# Mutating a minibinder against RecX

The target was regulatory protein RecX from Haemophilus ducreyi: MPKYTAVNYLIYLLSKRDYSEYDLRNKLIQKQYDTDEIEHAIQQAQLNNWQNDERYCASFIRYRSQQGIGPRRLKQELRLKGIKDYLISEQLQNTEIDWFSLAELLFEKKRPLDWNIKVKQKMWRFMLSRGFYNEHFSHLMDLEEVSKEYE

The starting design was a 69-residue minibinder: SIEEARNKVQPFFFYAKLQLRLFRREVDTNPNITIAEILEQLQKAARNISKAFKKLIEELKEDLKEELQ

Structure prediction before any mutation:
Amino acid sequence: MPKYTAVNYLIYLLSKRDYSEYDLRNKLIQKQYDTDEIEHAIQQAQLNNWQNDERYCASFIRYRSQQGIGPRRLKQELRLKGIKDYLISEQLQNTEIDWFSLAELLFEKKRPLDWNIKVKQKMWRFMLSRGFYNEHFSHLMDLEEVSKEYE
Amino acid sequence: SIEEARNKVQPFFFYAKLQLRLFRREVDTNPNITIAEILEQLQKAARNISKAFKKLIEELKEDLKEELQ
Repeated sequence: MPKYTAVNYLIYLLSKRDYSEYDLRNKLIQKQYDTDEIEHAIQQAQLNNWQNDERYCASFIRYRSQQGIGPRRLKQELRLKGIKDYLISEQLQNTEIDWFSLAELLFEKKRPLDWNIKVKQKMWRFMLSRGFYNEHFSHLMDLEEVSKEYE
Repeated sequence: SIEEARNKVQPFFFYAKLQLRLFRREVDTNPNITIAEILEQLQKAARNISKAFKKLIEELKEDLKEELQ
């Protein structure tokens, strides 16, 4: 028998950080709790608002964006957390995060010493891989190109 | 019996931590939160923790009663 009931283990997990419902369920499955006990624990957590996927999604977006992750990649990561597409879209639409400002911060952190077509292509791929859309950073590429011409 | 008492105390600590995390989240994620709303959320967390603490005390009193018999 596990040391804790499923509810108490769930409370332990949630005392440390937020979880999506999907991740929380998987944690309880990994601890081999009974299916009925798992569903009861999840229901209690949601009734008491200890766990909420909308809240988790909003927190995840804020946290990951501050780590330089753009909206396209955030969507991919949230799907892996089991968050429904309609909720991901709603949260990304309703966020007050300025993706242009974040793209600029990331670009500045990775600012190249030299600028040529090869470096420009590499920076483009990097910004896309971090989950930013072209519209968020294309102007930064143009400004850098002009700046280097006067050096 | 002592181990059973310790096993009752540890979940209380996790529950109290959870309640404080929920309170902190309400304060941190609402940019328009008012002092009245902060007080309301703090009182909610305090009531939940106090209720759990009282329940723990009653359970430990029952364990002590059984041990002395």

The binder's first helix lay across a largely helical site. On the target, Tyr4, Ile11, Tyr12, Leu14 and Trp50 offered nonpolar surface, while Ser15, Lys16, Asp18, Arg55 and Ser59 supplied polar and charged groups. All structures and effects on binding were computed, not measured. Each variant was made from the running best and compared with it, and mutations were carried forward only where stated.

## 1. Gln10 to Arg

Binder Gln10 lay against target Tyr4 and hydrogen-bonded to it. Arginine was predicted to be neutral. It gave up both contacts and sat near the like charge of target Lys3, suggesting that the glutamine contributed little.

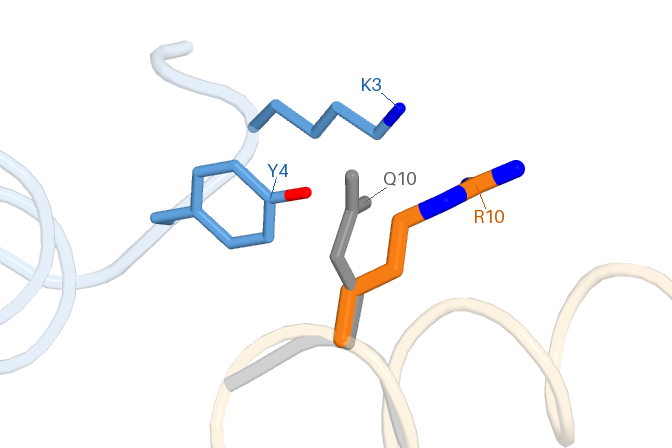
Gln10 to Arg beside target Lys3 and Tyr4, with the old side chain gray, the new one orange and target residues blue. These views use one predicted model apiece and draw its polar contacts as dashes; the description keeps to bonds found in a majority of the models.

## 2. Leu22 to Asp

Binder Leu22 rested on target Trp50. The mutation was predicted to be deleterious. Aspartate only grazed target Asn49, and binder Arg25 traded its bonds to target Asp18 and Ser59 for one to the Asn49 backbone. A short, charged side chain was probably poor cover for the tryptophan ring.

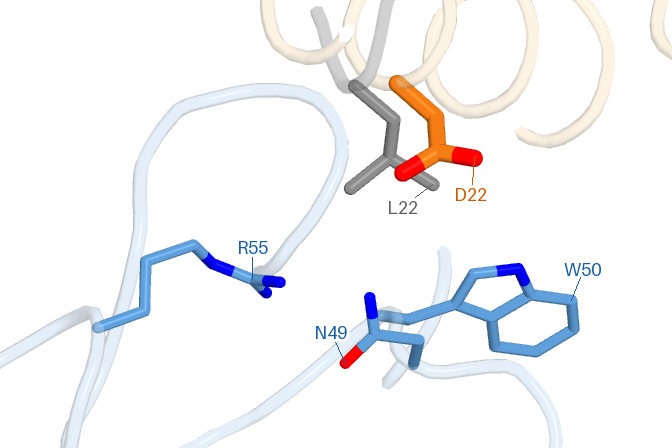
Leu22 to Asp, with target Asn49, Trp50 and Arg55.

## 3. Leu18 to Gln and Arg21 to Asn

Binder Leu18 nestled among target Ile11, Leu14, Ser15 and Trp50. Binder Arg21 lay along target Ser15, Lys16 and Arg17, hydrogen-bonded to the Leu14 backbone and formed a salt bridge with Asp18. Together, the mutations were predicted to be strongly deleterious. The binder could no longer be placed reliably. Lost hydrophobic packing, lost polar bonds or both could have been responsible.

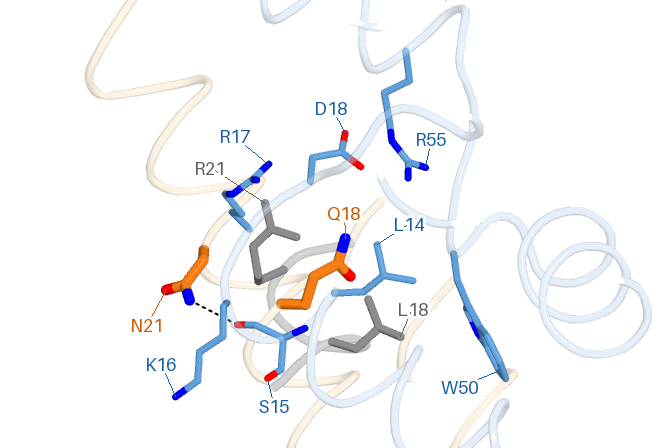
Leu18 to Gln and Arg21 to Asn, with target Leu14, Ser15, Asp18 and Trp50.

## 4. Phe14 to Leu

The ring of binder Phe14 touched target Ile11 and Tyr12. A large deleterious effect was predicted for leucine. It kept only Tyr12, binder Pro11 left target Tyr4, and binder Arg21 moved its hydrogen bond from the backbone of target Leu14 to that of Lys16. These shifts may reflect a differently seated helix.

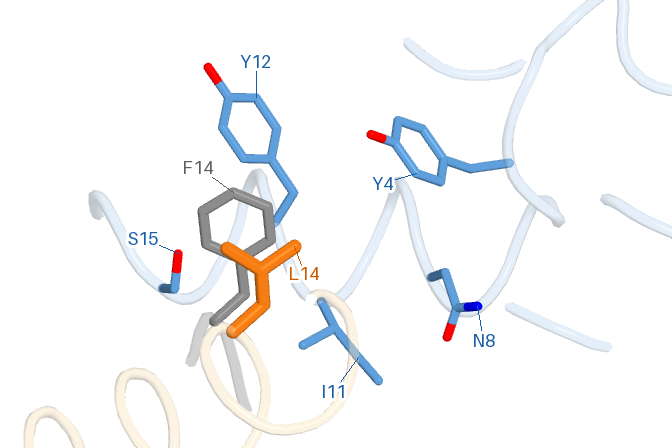
Phe14 to Leu, with target Tyr4, Ile11 and Tyr12.

## 5. Arg25 to Gln

Binder Arg25 made a salt bridge with target Asp18 and a hydrogen bond to Ser59, and lay against target Arg55. Glutamine was predicted to be beneficial, and this variant became the running best. It hydrogen-bonded to Asp18 and still touched Arg55, although binder Phe14 and Arg21 lost some packing. Relief of repulsion between the two arginines probably outweighed the lost salt bridge.

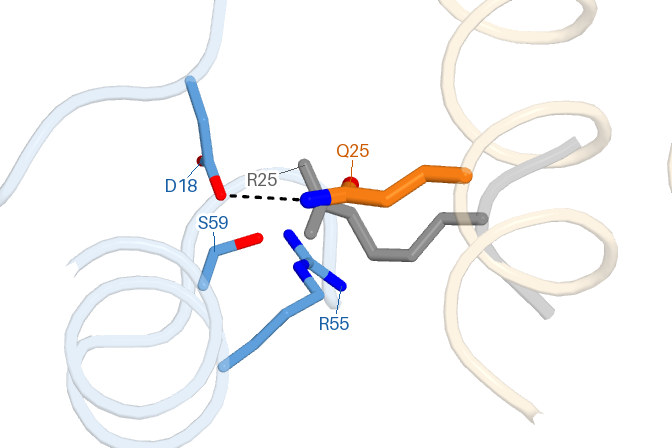
Arg25 to Gln, with target Asp18, Arg55 and Ser59.

## 6. Phe14 to Asn

Binder Phe14 now touched only target Tyr12. The prediction for asparagine was neutral. It retained that contact, while binder Gln10 lost its hydrogen bond to target Tyr4. The contacts did not explain why asparagine was tolerated when leucine was not, though the running best had changed in between.

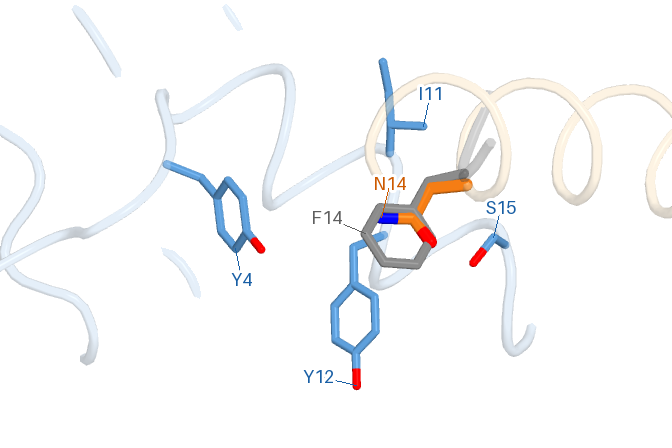
Phe14 to Asn, with target Tyr4, Ile11 and Tyr12.

## 7. Gln10 to Tyr and Phe14 to Tyr

Binder Gln10 touched and hydrogen-bonded to target Tyr4, and binder Phe14 met target Tyr12. The pair was predicted to be neutral. Tyr10 merely brushed Tyr4, whereas Tyr14 reached target Ile11 as well as Tyr12. Binder Glu3 gained a salt bridge with target Lys3, and binder Asn7 met Tyr4. Gains and losses may have cancelled.

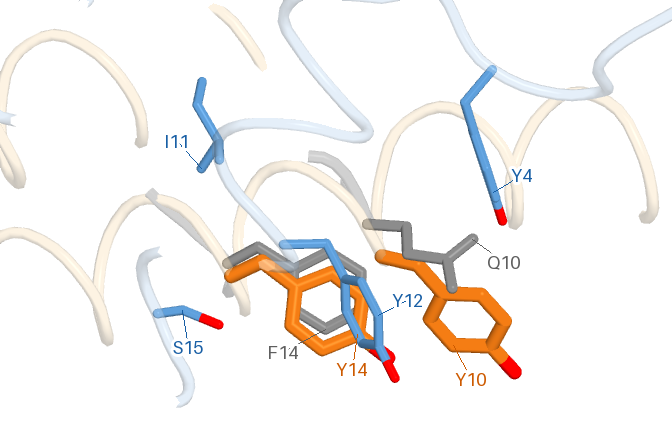
Gln10 to Tyr and Phe14 to Tyr, with target Tyr4, Ile11 and Tyr12.

## 8. Gln25 to Tyr

Binder Gln25 hydrogen-bonded to target Asp18 and leaned on Arg55. Tyrosine made no appreciable predicted difference. It kept the Arg55 contact without the hydrogen bond, consistent with the absence of positive charge mattering more here than any particular bond.

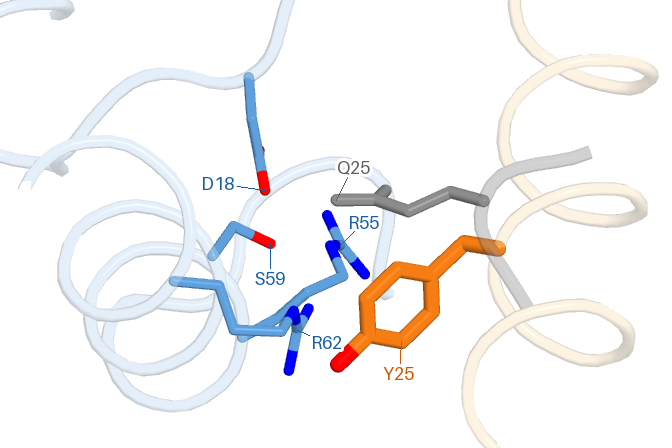
Gln25 to Tyr, with target Asp18, Arg55, Ser59 and Arg62.

## 9. Leu39 to Ile

Leu39, in the binder's second helix, had no consistent contact with the target. The swap was predicted to be neutral. Isoleucine made none either, and a conservative change away from the interface presumably disturbed little.

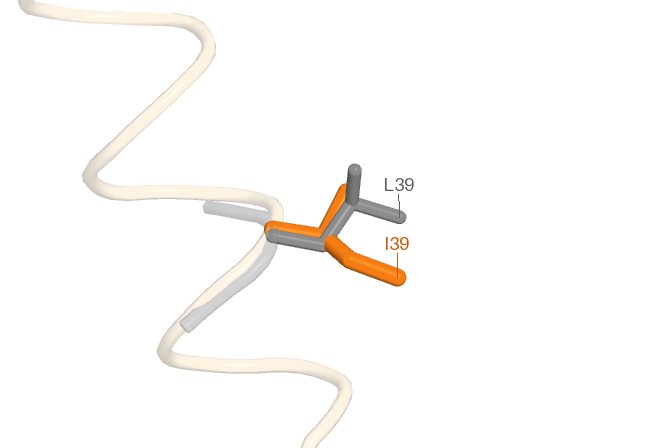
Leu39 to Ile, with no target residue near enough to show.

## 10. Glu4 to Arg

Glu4, early in the binder's first helix, had no lasting partner on the target. Reversing its charge was predicted to be neutral. Arginine also found no partner, which probably explained the indifference to charge.

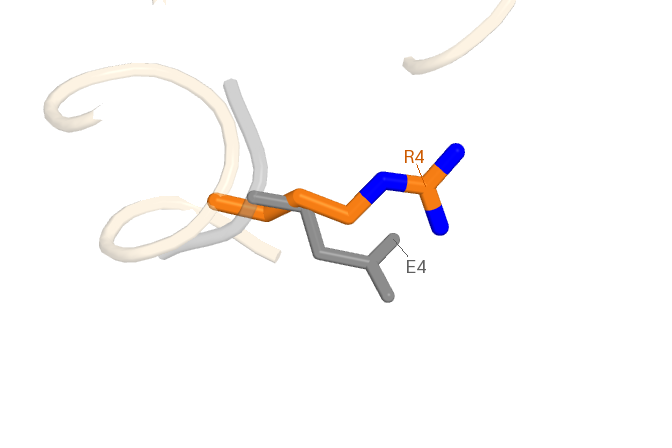
Glu4 to Arg, with no target residue close by.

## 11. Pro11 to Val

Binder Pro11 touched only target Asn8 in the running best. Valine was predicted to be beneficial and was carried forward. It packed against target Tyr4 as well as Asn8. Binder Asn7 and Phe14 also reached Tyr4, and Phe14 regained target Ile11, while binder Gln10 lost its hydrogen bond. Proline lacks the backbone amide hydrogen that a helix uses, so the gain may have come from a more regular helix as well as added nonpolar contact.

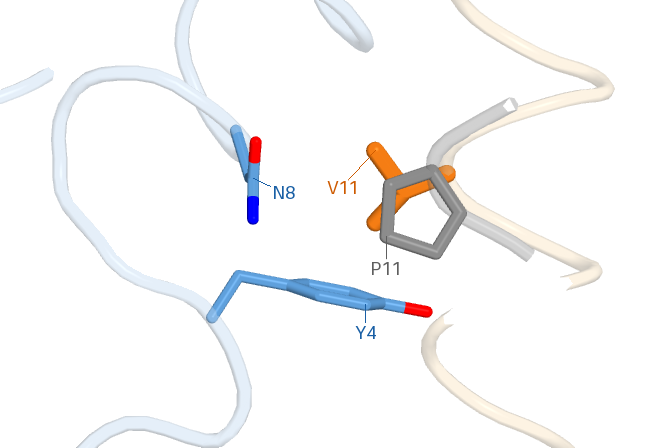
Pro11 to Val, with target Tyr4 and Asn8.

## 12. Asn7 to Tyr and Leu18 to Trp

Binder Asn7 rested on target Tyr4, and binder Leu18 sat among target Leu14, Ser15 and Trp50. The predicted effect was severely deleterious, and no dependable bound arrangement emerged. Tryptophan may have been too bulky for the space that leucine filled, but a contribution from Tyr7 could not be excluded.

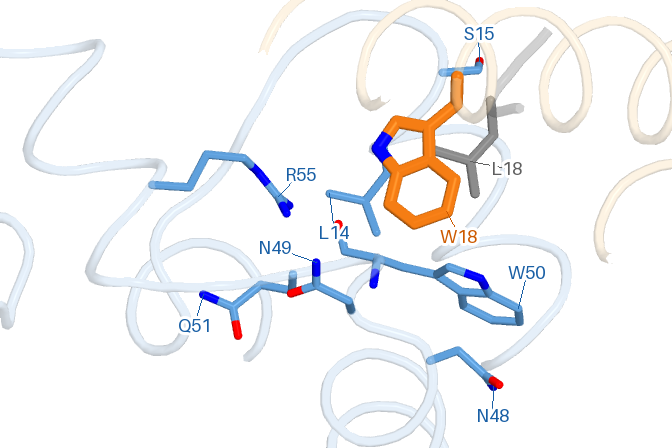
Leu18 to Trp, with target Leu14, Ser15, Trp50 and their neighbors.

## 13. Phe14 to Tyr

By now binder Phe14 contacted target Tyr4, Ile11 and Tyr12. Adding a hydroxyl was predicted to be neutral. Tyrosine held only Tyr12, and binder Gln10 recovered its hydrogen bond to Tyr4 as binder Asn7 lost contact there. The wider packing of phenylalanine seemed dispensable.

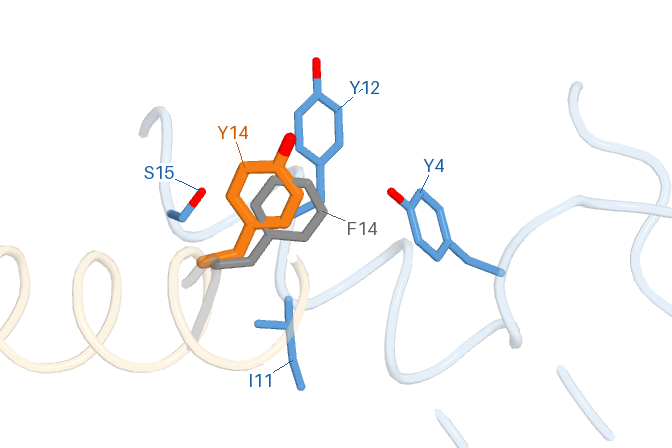
Phe14 to Tyr, with target Tyr4, Ile11 and Tyr12.

## 14. Lys17 to Leu

Binder Lys17 made only glancing contact with target Ser15. Leucine left predicted binding essentially unchanged. It skimmed Ser15 just as lightly, so neither side chain appeared to contribute much.

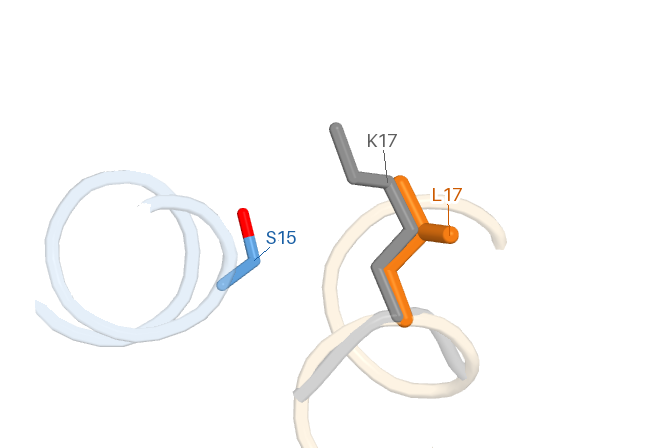
Lys17 to Leu, with target Ser15.

## 15. Val11 to Met and Tyr15 to Met

Binder Val11 touched target Tyr4 and Asn8, while binder Tyr15 spanned target Ile11 and Trp50. The double mutation was predicted to be neutral. The methionines preserved these contacts and Met11 added Ile11, but binder Phe14 lost Tyr4 and Ile11. Flexible nonpolar side chains apparently covered this surface about equally well.

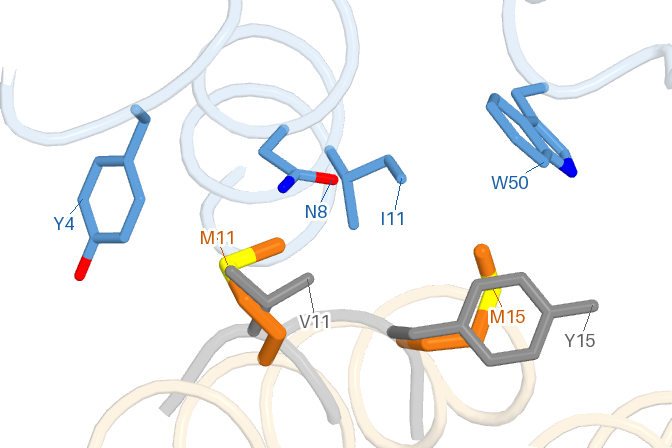
Val11 to Met and Tyr15 to Met, with target Tyr4, Asn8, Ile11 and Trp50.

## 16. Phe14 to Asp

Binder Phe14 lay against target Tyr4, Ile11 and Tyr12. A neutral effect was predicted for aspartate. It still touched Tyr12 and hydrogen-bonded to Tyr4, which may have offset the lost packing.

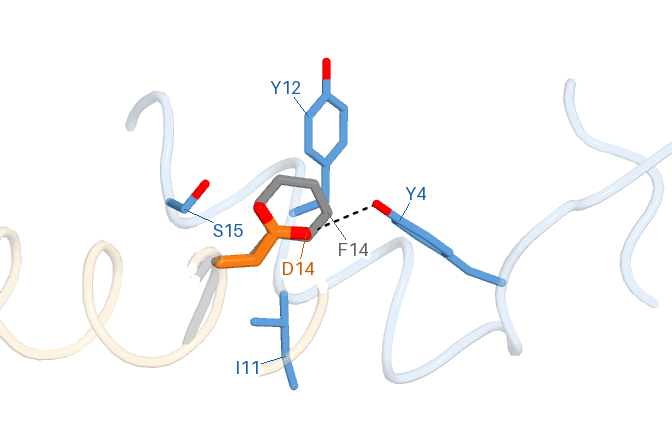
Phe14 to Asp, with target Tyr4, Ile11 and Tyr12.

## 17. Lys17 to Arg and Ile33 to Met

Binder Lys17 scarcely reached target Ser15, and Ile33, in a binder loop, had no persistent target contact. This variant was predicted to be slightly beneficial and became the running best. The new arginine packed against Ser15 and hydrogen-bonded to it, binder Arg21 gained packing with target Asp18, and Met33 remained unengaged. Arginine's longer reach was a plausible cause, but neither mutation was tested alone.

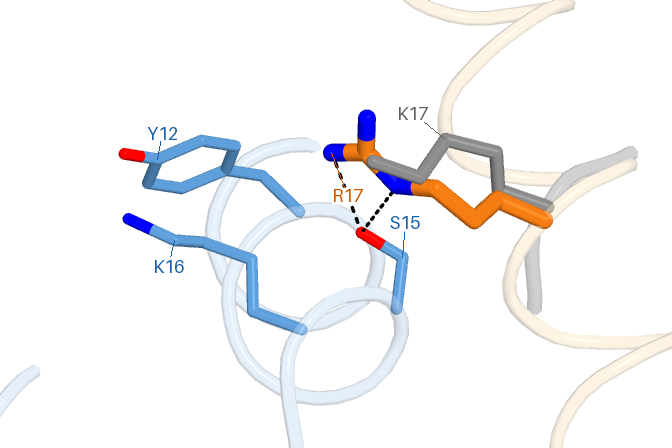
Lys17 to Arg, with target Tyr12, Ser15 and Lys16.

## 18. Gln25 to Ser

Binder Gln25 now hydrogen-bonded to target Asp18, Arg55 and Ser59 and packed against Arg55. Serine was predicted to be neutral, despite holding none of these contacts. This again suggested that the earlier gain here came from removing arginine.

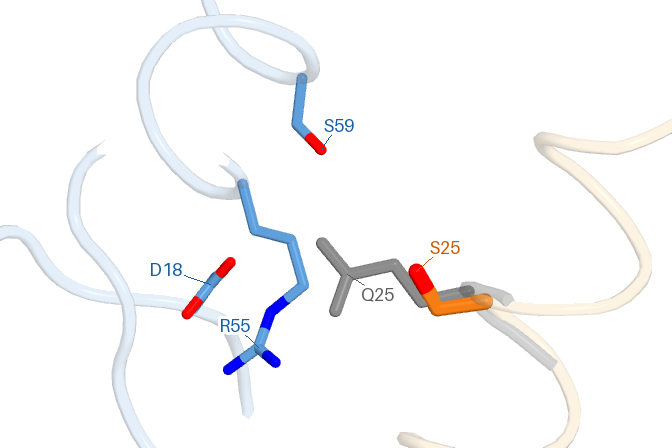
Gln25 to Ser, with target Asp18, Arg55 and Ser59.

## 19. Phe14 to Asp and Arg17 to Lys

Binder Phe14 touched target Tyr4, Ile11 and Tyr12, and binder Arg17 bonded to target Ser15. The combination was predicted to be slightly deleterious. Aspartate kept Ile11 and Tyr12, while lysine lost Ser15 and sat near the positive charge of target Lys16. Because aspartate had been neutral alongside lysine before, the loss of arginine was the likelier cause.

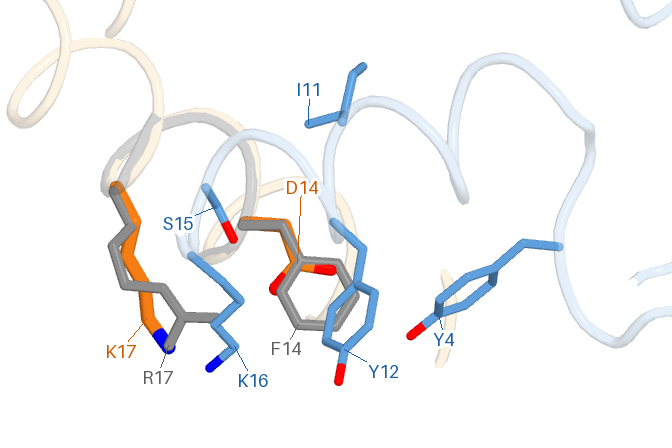
Phe14 to Asp and Arg17 to Lys, with target Ile11, Tyr12, Ser15 and Lys16.

## The final design and what the target wanted

The best design overall was variant 17: SIEEARNKVQVFFFYARLQLRLFRQEVDTNPNMTIAEILEQLQKAARNISKAFKKLIEELKEDLKEELQ

It carried Pro11 to Val, Lys17 to Arg, Arg25 to Gln and Ile33 to Met. It was predicted to be far better than the starting design, with a confidently modelled interface.

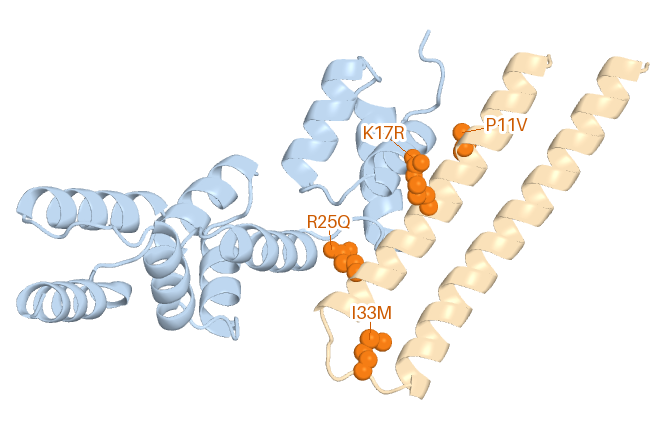
The final complex, with the target pale blue, the binder pale orange and the mutated side chains as orange spheres.

The predictions favored a helix with a nonpolar face: binder Val11 on target Tyr4 and Asn8, binder Tyr15 and Leu18 over target Ile11 and Trp50, and binder Leu22 on Trp50. Methionines were tolerated together at positions 11 and 15. Beside this face, binder Arg21 reached the target's Leu14 backbone and Asp18, and binder Arg17 probably added a little through target Ser15.

At binder position 25, next to target Arg55, the predictions favored an uncharged side chain, with glutamine, tyrosine and serine faring alike. Position 14 touched target Tyr12 throughout and accepted tyrosine, asparagine or aspartate in place of phenylalanine, although leucine fared very poorly in the starting design.

The predictions argued against proline at binder position 11, aspartate at 22 and arginine at 25. They also favored leaving Leu18 and Arg21 alone, though that evidence came only from double mutations.